A valine in a surface loop, followed directly by an aspartate, is the landmark of this site on a bacterial DUF2190 family protein. The binder is an antibody Fv. Structures here are computed, and each change in binding is a model's assessment of the variant's interface, not a measurement.

Target sequence: MMASQFVVDNQGVGMYPTLSMKVDTSADRDFSQTDLDANLTAGVVSDSNEAGMGAAGDKLFGKVVAVSAETDANGIPLTCTVQAGGVARFKYNTAAAPDLNQMVEVDGAGKVRVASAVDAFAPGGHKMRGVVIARDTTNETVDVWLG

Starting Fv: VH: EVQLQQSGPELVQPGASVKISCKTSGYISISMIIHWVKQSHGKSLEWIGGIRVGDGDTSYKQSFKDKATLTVDKSSSTAYMELNSLTSEDSAVYYCATRAFDYWGQGTLVTVSA VL: DILLTQSPAILSVSPGERVSFSCRASQSIGVTLHWFQQRINGSPRLLIEYVTSSMSGIPSRFSGSGSGTDFTLTINSVESEDIADYYCQQTNQLPLTFGSGTKLEIK

This is the structural model for those sequences.
């Protein structure tokens, strides 16, 4: 049996909902190809519906799987492709490592970390979205259900 | 970087209300939360509650649910906390802070005097 | 509510000494424990999040350790600018709570 790399690695293009979004350049929290090559891919959405790394503790929106070759005057990619559903693999921040069945949040630097309780404001404020379903301590990654 | 600027000190009578503002600048996401924290003179920090800027959803420590009301004006990037029915026990410095508590306002001194 | 008990209430040390601040939680909170510094007349400042992760600009003399219920903040060589109150905070569950604080004094 082949490993289920397509489900976990986003190799199954078209198996997951993906979105084309502008890259958020407003707070130096943008994505580059170098970030993607290092699997620094944990993304949030801004008030302007743009994708960026966000601030530590922000709600995970999805995985940035590609950035455009076209760049702005500062060399920052204009757009990115975001996987917003299915299962995605993220590096985790080892200082706040998430475990199986825990919810995650972004660390602001392209990784995920165990979520603090601040997202539980409303009744049912957390959903299955953002839960860890597998953990690889050797590669320091978690597989996260995105919905 | 994020900056939080709070409104100035308040001197108020018992039984009155006060509304403290906390204006944010810099990075804003739809998941931004503004927390409010009370510190009475010489005492520890006490979490009052928080408000999610994107949808106005709130959470309060039980002891503050009838004392404090948190609101946000998204268009001006300003969060507010209203304290009602003030007593001398409400005299304190009140802080606002961001979601991860990595940025704090300068504090607003509220003094309730007879 | 999760009670965070800090001890001692006052630490009095000489410059250059190593000092440790204790924070104990009334129940296990994993690693969602954070440390703050508050200088006189200042706002609290986040030093270390998630037990061990130092914030940008925090001097390397500050470090954190622990997990579960017992947590420690350490300054390995105290400097005069470290005179402050120190608080731990948990974000494991609502309501969010702070410890009682430890005042650091320099002899």
């Amino acid at each position: 049996m082949m490993a289920s790399q397509f489900v976990v690695d986003n190799q199954g293009v078209g198996m997951y909902p993906t979105l084309s979004m502008k890259v958020d350049t407003s707070a130096d929290r943008d994505f580059s190809q170098t970030d993607l090559d290092a699997n620094l891919t944990a993304g949030v959405v801004s008030d302007s519906n743009e994708a960026g790394m966000g601030a530590a503790g922000d709600k995970l929106f999805g995985k940035v799987v590609a950035v455009s070759a076209e760049t702005d005057a500062n060399g920052i990619p204009l757009t990115c492709t975001v996987q917003a559903g299915g299962v995605a693999r993220f590096k985790y921040n080892t200082a706040a490592a998430p475990d199986l069945n825990q919810m995650v949040e972004v660390d602001g630097a392209g990784k995920v970390r165990v979520a603090s309780a601040v997202d539980a404001f409303a009744p049912g404020g957390h959903k299955m979205r953002g839960v860890v379903i597998a953990r690889d301590t050797t590669n320091e990654t978690v597989d996260v259900w995105l919905g | 970087e994020v900056q939080l600027q709070q409104s100035g000190p308040e001197l108020v009578q018992p039984g009155a209300s006060v509304k403290i503002s906390c204006k944010t600048s810099g990075y804003i996401s739809i998941s931004m939360i503004i927390h409010w924290v009370k510190q009475s003179h010489g005492k520890s920090l006490e979490w009052i509650g928080g408000i999610r800027v994107g949808d106005g959803d709130t959470s309060y420590k039980q002891s503050f649910k009838d004392k404090a009301t948190l609101t946000v004006d998204k268009s001006s990037s300003t969060a507010y906390m209203e304290l009602n029915s003030l007593t001398s026990e409400d005299s304190a410095v009140y802080y606002c802070a961001t979601r991860a508590f990595d940025y704090w306002g300068q504090g607003t001194l509220v003094t309730v005097s007879a | 509510d999760i009670l965070l008990t800090q001890s001692p209430a006052i630490l009095s040390v000489s410059p250059g000494e190593r000092v440790s601040f204790s924070c104990r939680a009334s129940q296990s909170i994993g690693v969602t424990l954070h440390w703050f510094q508050q200088r006189i007349n200042g706002s609290p400042r986040l030093l270390i999040e998630y037990v061990t992760s130092s914030m940008s600009g925090i001097p390397s003399r500050f470090s954190g350790s622990g997990s579960g219920t017992d947590f420690t903040l350490t300054i390995n060589s105290v400097e005069s600018e470290d005179i402050a109150d120190y608080y731990c905070q948990q974000t494991n569950q609502l309501p969010l709570t702070f410890g009682s604080g430890t005042k650091l004094e320099i002899k």

Numbering runs sequentially along each chain, not by an antibody scheme. Binder residues are marked heavy or light, and unmarked residues belong to the target.

At the start, heavy Ile33, heavy His35 and heavy Arg99 gather around that valine, Val118. Heavy CDR1 reaches Val45, Asp58 and Lys59, while the light chain lies along Arg113 to Ala117. This Fv is the initial working design.

Heavy Asp57Thr, in CDR2, leaves predicted affinity about the same. The aspartate rests against Ala122, and the neutral threonine leans on Phe121 instead. Contacts around Val118 increase while heavy CDR1 loses its hydrogen bonds to Asp58 and Lys59, so the shifts may cancel. The working design is unchanged.

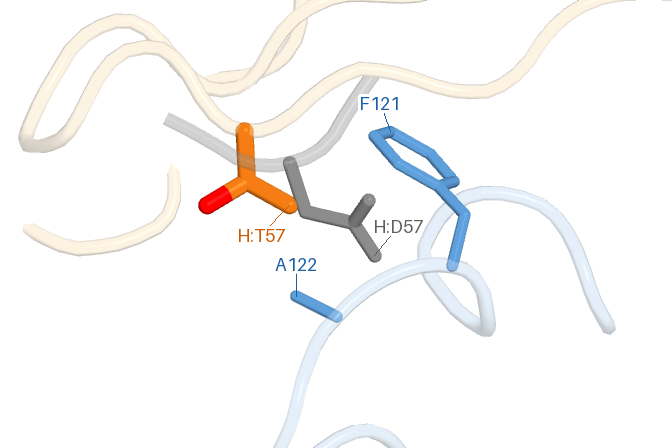
Heavy Asp57Thr beside Phe121 and Ala122, with the old side chain in gray, the new one in orange and target residues in blue. Only one of the repeated predictions is pictured each time, with dashes for its possible hydrogen bonds; only those that persist from model to model count as bonds in the text.

With light Tyr50Asp, in CDR2, predicted affinity is far lower. The tyrosine lies against Ala96, Arg113 and Val114, and hydrogen-bonds to Glu105, Ser116 and the Val114 backbone. The variant cannot be placed reliably. Aspartate probably fails to fill this space, and it would bring negative charge toward Glu105. The tyrosine stays.

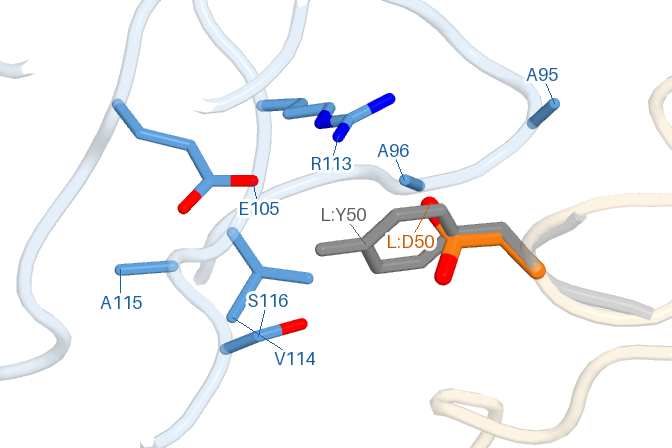
Light Tyr50Asp, overlaid on the earlier design's pose, near Ala96, Glu105, Arg113, Val114 and Ser116.

Heavy Ser29His + light Leu94Met gives lower predicted affinity and is dropped. The serine, in CDR1, hydrogen-bonds to Asp58, and the leucine, in CDR3, sits against Ala117 and Phe121. A bulkier ring could disturb the first contact and a more flexible chain the second, but the modelled complex is too uncertain to tell.

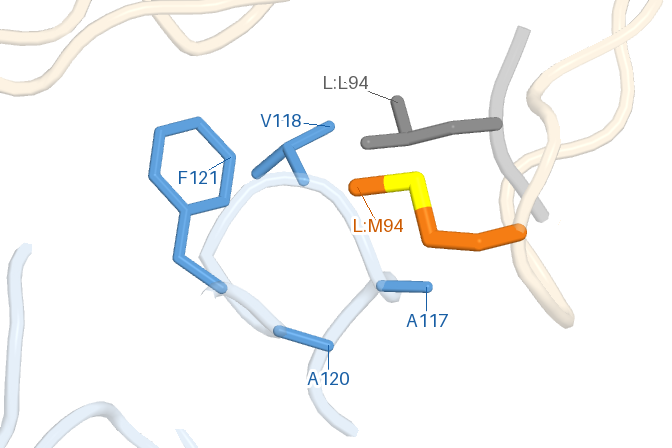
Light Leu94Met with Ala117, Val118, Ala120 and Phe121.

Predicted affinity is far lower for heavy Ile33Val + light Tyr50Ile, which is also discarded. Valine shortens a CDR1 side chain that touches Val118 and Phe121, and isoleucine offers neither the tyrosine's flat ring nor its hydroxyl. No dependable binding geometry emerges. Losing the tyrosine is the likelier cause given the aspartate result, though both substitutions may contribute.

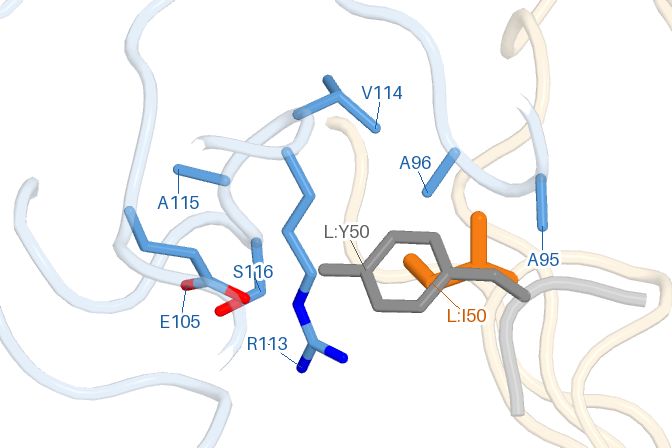
Light Tyr50Ile among Ala96, Glu105, Arg113, Val114 and Ser116.

Heavy Tyr27Met + light Ser53Ile makes little difference to predicted affinity. In heavy CDR1, methionine gives up the tyrosine's contacts with Arg29, Ala55 and Asp58, and neighboring hydrogen bonds go too. In light CDR2, isoleucine settles against Ala95, which serine only grazes, and heavy His35 gains a hydrogen bond to the Val118 backbone. Either the gains offset the losses or these contacts matter little. Neither substitution is kept.

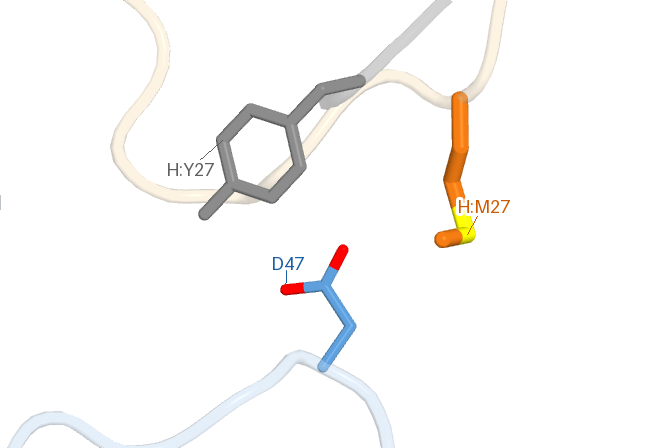
Heavy Tyr27Met near Asp47, with the old binder overlaid on the new pose.

For heavy His35Met + light Glu49Gln, predicted affinity is much lower. The CDR1 histidine touches Val118, and the framework glutamate forms a salt bridge with Arg113 that neutral glutamine cannot make. Both ends of this stretch of the target may be loosened, but the variant's position is unresolved and the effects cannot be separated. The starting Fv remains the working design.

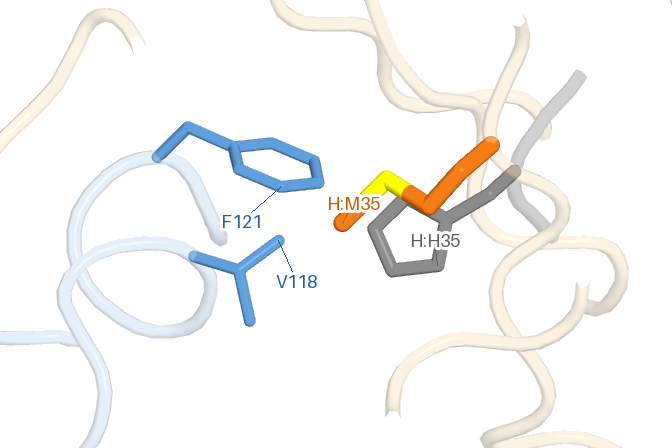
Heavy His35Met next to Val118 and Phe121.

Heavy Ser29Thr + light Leu94Arg lowers predicted affinity and is set aside. Threonine retains a hydroxyl that could serve Asp58, whereas arginine puts a charge where leucine meets nonpolar Ala117 and Phe121. The arginine looks the more disruptive, although this remains a guess without a trustworthy model of the complex.

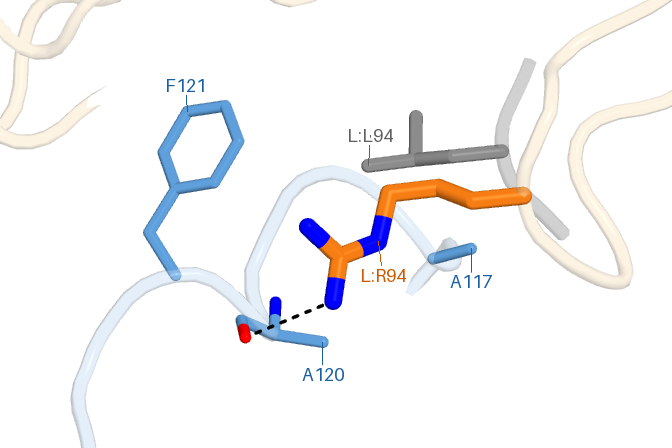
Light Leu94Arg beside Ala117, Ala120 and Phe121.

Heavy Gly50Asn, in CDR2, raises predicted affinity. Glycine has no side chain and only brushes Phe121, while asparagine reaches the Val118 backbone with a hydrogen bond. Heavy Arg52 also gains a salt bridge to Asp119, as heavy Ile33 and heavy Ser59 lose contact with Phe121. The amide appears to anchor the target loop by its main chain. This becomes the working design.

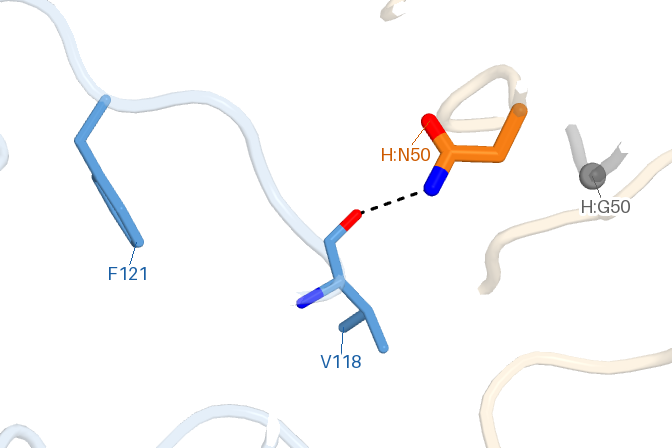
Heavy Gly50Asn with Val118 and Phe121.

Predicted affinity is higher with heavy Arg52Glu + light Thr32Leu. The charge reversal in heavy CDR2 trades the Asp119 salt bridge for bridges to Lys59 and Lys127, at the cost of placing like charges together near Asp119. In light CDR1, leucine keeps threonine's contact with Val114 and extends to Ser116. Better charge pairing and fuller packing are both plausible contributors, and the pair joins the working design.

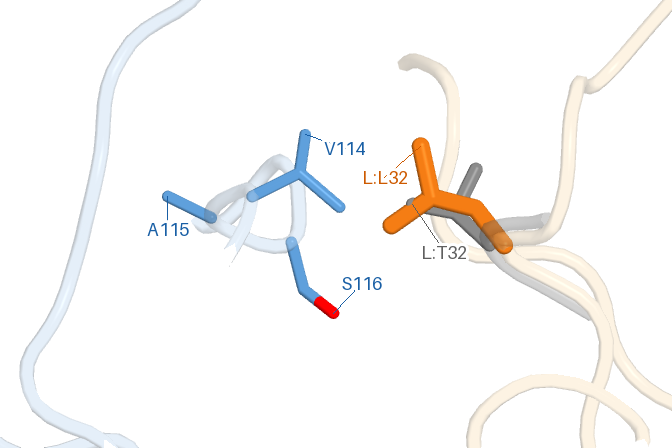
Light Thr32Leu along Val114, Ala115 and Ser116.

Light Leu32Trp makes predicted affinity far lower. Leucine fits against Val114 and Ser116, but with tryptophan the model finds no convincing arrangement of the partners. The large, rigid indole probably exceeds the room available, so leucine is retained.

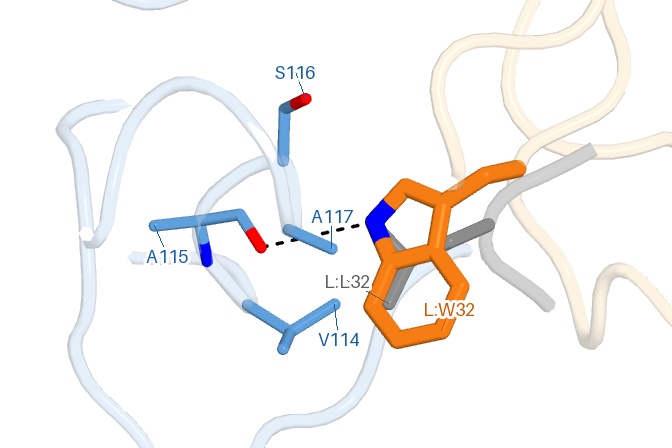
Light Leu32Trp beside Val114, Ala115, Ser116 and Ala117.

Light Glu49Gln on its own gives lower predicted affinity. The salt bridge to Arg113 dwindles to a glancing contact, and neighboring light Tyr50 gains a hydrogen bond to Arg113 while losing one to Ser116. Since glutamine is nearly the same size as glutamate, the charge is probably what counts. The working design keeps it.

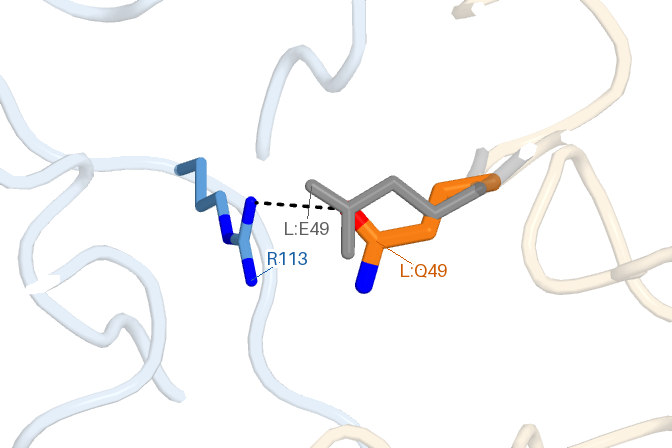
Light Glu49Gln opposite Arg113.

The design with light Tyr50Ser + light Gln93Arg has lower predicted affinity and is not adopted. Serine only skims Ala95 and Ala96, giving up the tyrosine's packing and hydrogen bonds, and light Thr91 loses its hydrogen bond to Ser116. The CDR3 arginine, like the glutamine before it, hardly meets Ala117. Minor packing gains elsewhere apparently cannot replace the ring, and a hydroxyl on so short a side chain seems unable to reach the same partners.

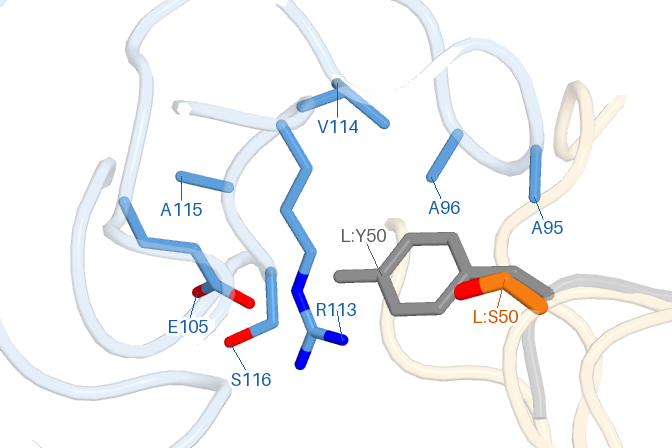
Light Tyr50Ser with Ala95, Ala96, Glu105, Arg113, Val114 and Ser116.

Heavy Asn50Gly + light Leu32Ser also yields lower predicted affinity. Restoring glycine removes the hydrogen bond to the Val118 backbone, and serine keeps only a faint touch on Val114. Light Tyr50 and light Thr91 both lose hydrogen bonds to Ser116. The result agrees with the earlier benefit of asparagine and hints that leucine supports its neighbors, without isolating either. Both residues stay in the working design.

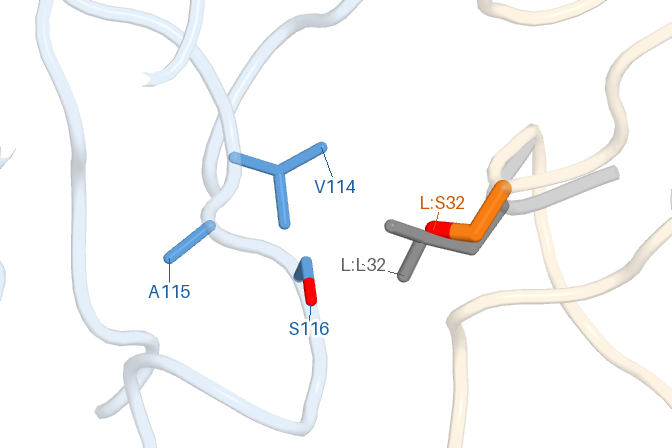
Light Leu32Ser near Val114, Ala115 and Ser116.

With heavy Ile28Arg + heavy Ile33Thr, both in CDR1, predicted affinity is higher. The arginine lies loosely by Ser26, Ser46 and Asp47, where isoleucine just grazes Asp47, and threonine preserves the contact with Val118. Heavy Ile30 regains Val45, while heavy Arg99 comes near the like charge of Lys59. Attraction toward Asp47 might help, but no salt bridge appears there and the contacts do not clearly explain the gain. Both substitutions are carried forward.

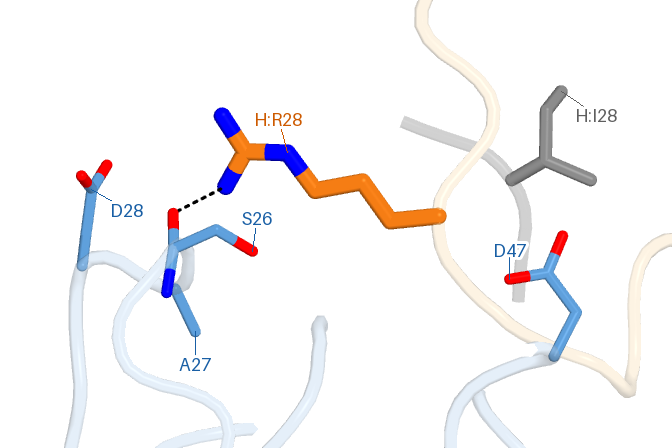
Heavy Ile28Arg near Ser26, Ala27, Asp28 and Asp47.

Predicted affinity is lower for heavy Arg28Phe + light Tyr50Phe. The heavy-chain phenylalanine scarcely reaches Ser46. The light-chain one still covers Ala96, Arg113 and Val114 but, lacking the hydroxyl, makes none of the tyrosine's hydrogen bonds. Heavy Thr33 also leaves Val118, though other parts of heavy CDR1 gain contacts. The ring alone seems insufficient, but losing the arginine may share the blame. The working design stands.

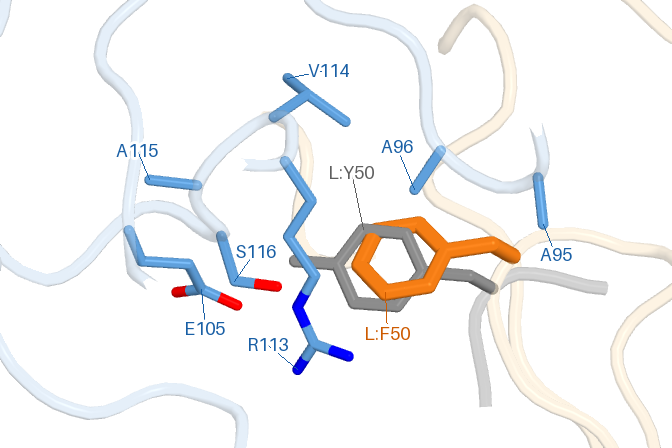
Light Tyr50Phe among Ala96, Glu105, Arg113, Val114 and Ser116.

Heavy Ser59Asp + light Glu49Lys gives far lower predicted affinity and is rejected. The CDR2 serine hydrogen-bonds to the Ala120 backbone, and aspartate would add negative charge near a loop that already carries Asp119. Lysine replaces the partner of Arg113 with a like charge. Repulsion at either place is plausible, though the model offers no reliable complex to confirm it.

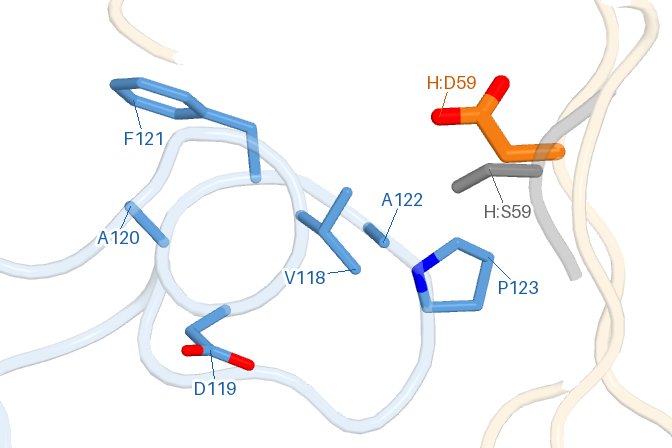
Heavy Ser59Asp beside the loop from Val118 to Pro123.

The best design overall carries heavy Ile28Arg + Ile33Thr + Gly50Asn + Arg52Glu and light Thr32Leu. Its predicted affinity is far higher than that of the starting Fv, and its interface is modelled with confidence.

Final Fv: VH: EVQLQQSGPELVQPGASVKISCKTSGYRSISMTIHWVKQSHGKSLEWIGNIEVGDGDTSYKQSFKDKATLTVDKSSSTAYMELNSLTSEDSAVYYCATRAFDYWGQGTLVTVSA VL: DILLTQSPAILSVSPGERVSFSCRASQSIGVLLHWFQQRINGSPRLLIEYVTSSMSGIPSRFSGSGSGTDFTLTINSVESEDIADYYCQQTNQLPLTFGSGTKLEIK

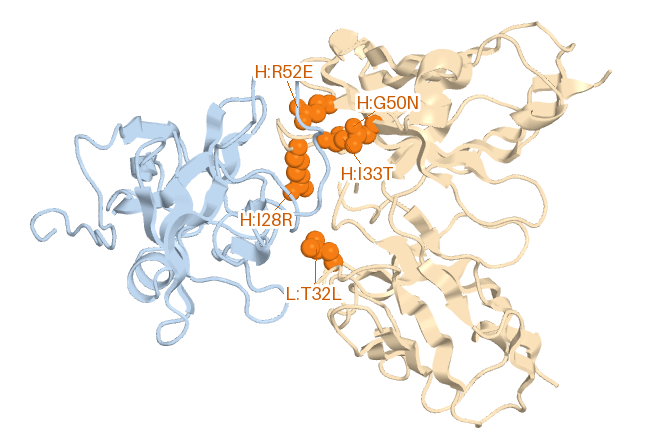
The final complex, with the target in pale blue, the binder in pale orange and side chains that differ from the start as orange spheres.

The predictions favor a binder that holds the target from Arg113 to Ala120 with both chains. On the light chain, that means tyrosine at 50 to combine packing with hydrogen bonds to Glu105, Val114 and Ser116, and glutamate at 49 for Arg113. Position 32 suits a medium-sized nonpolar side chain such as leucine. Light Thr91 and light Leu94 complete this face, although the former is never varied and the latter only in pairs.

On the heavy chain, the clearest preference is asparagine at 50 for the Val118 backbone. Glutamate at 52, facing Lys59 and Lys127, is favored as part of a pair, as are arginine at 28 and threonine at 33. Heavy Arg99 packs against Val118, and heavy Ser59 holds the Ala120 backbone. The predictions argue against replacing light Tyr50, neutralizing or reversing the charge opposite Arg113, and putting a side chain as bulky as tryptophan at light 32.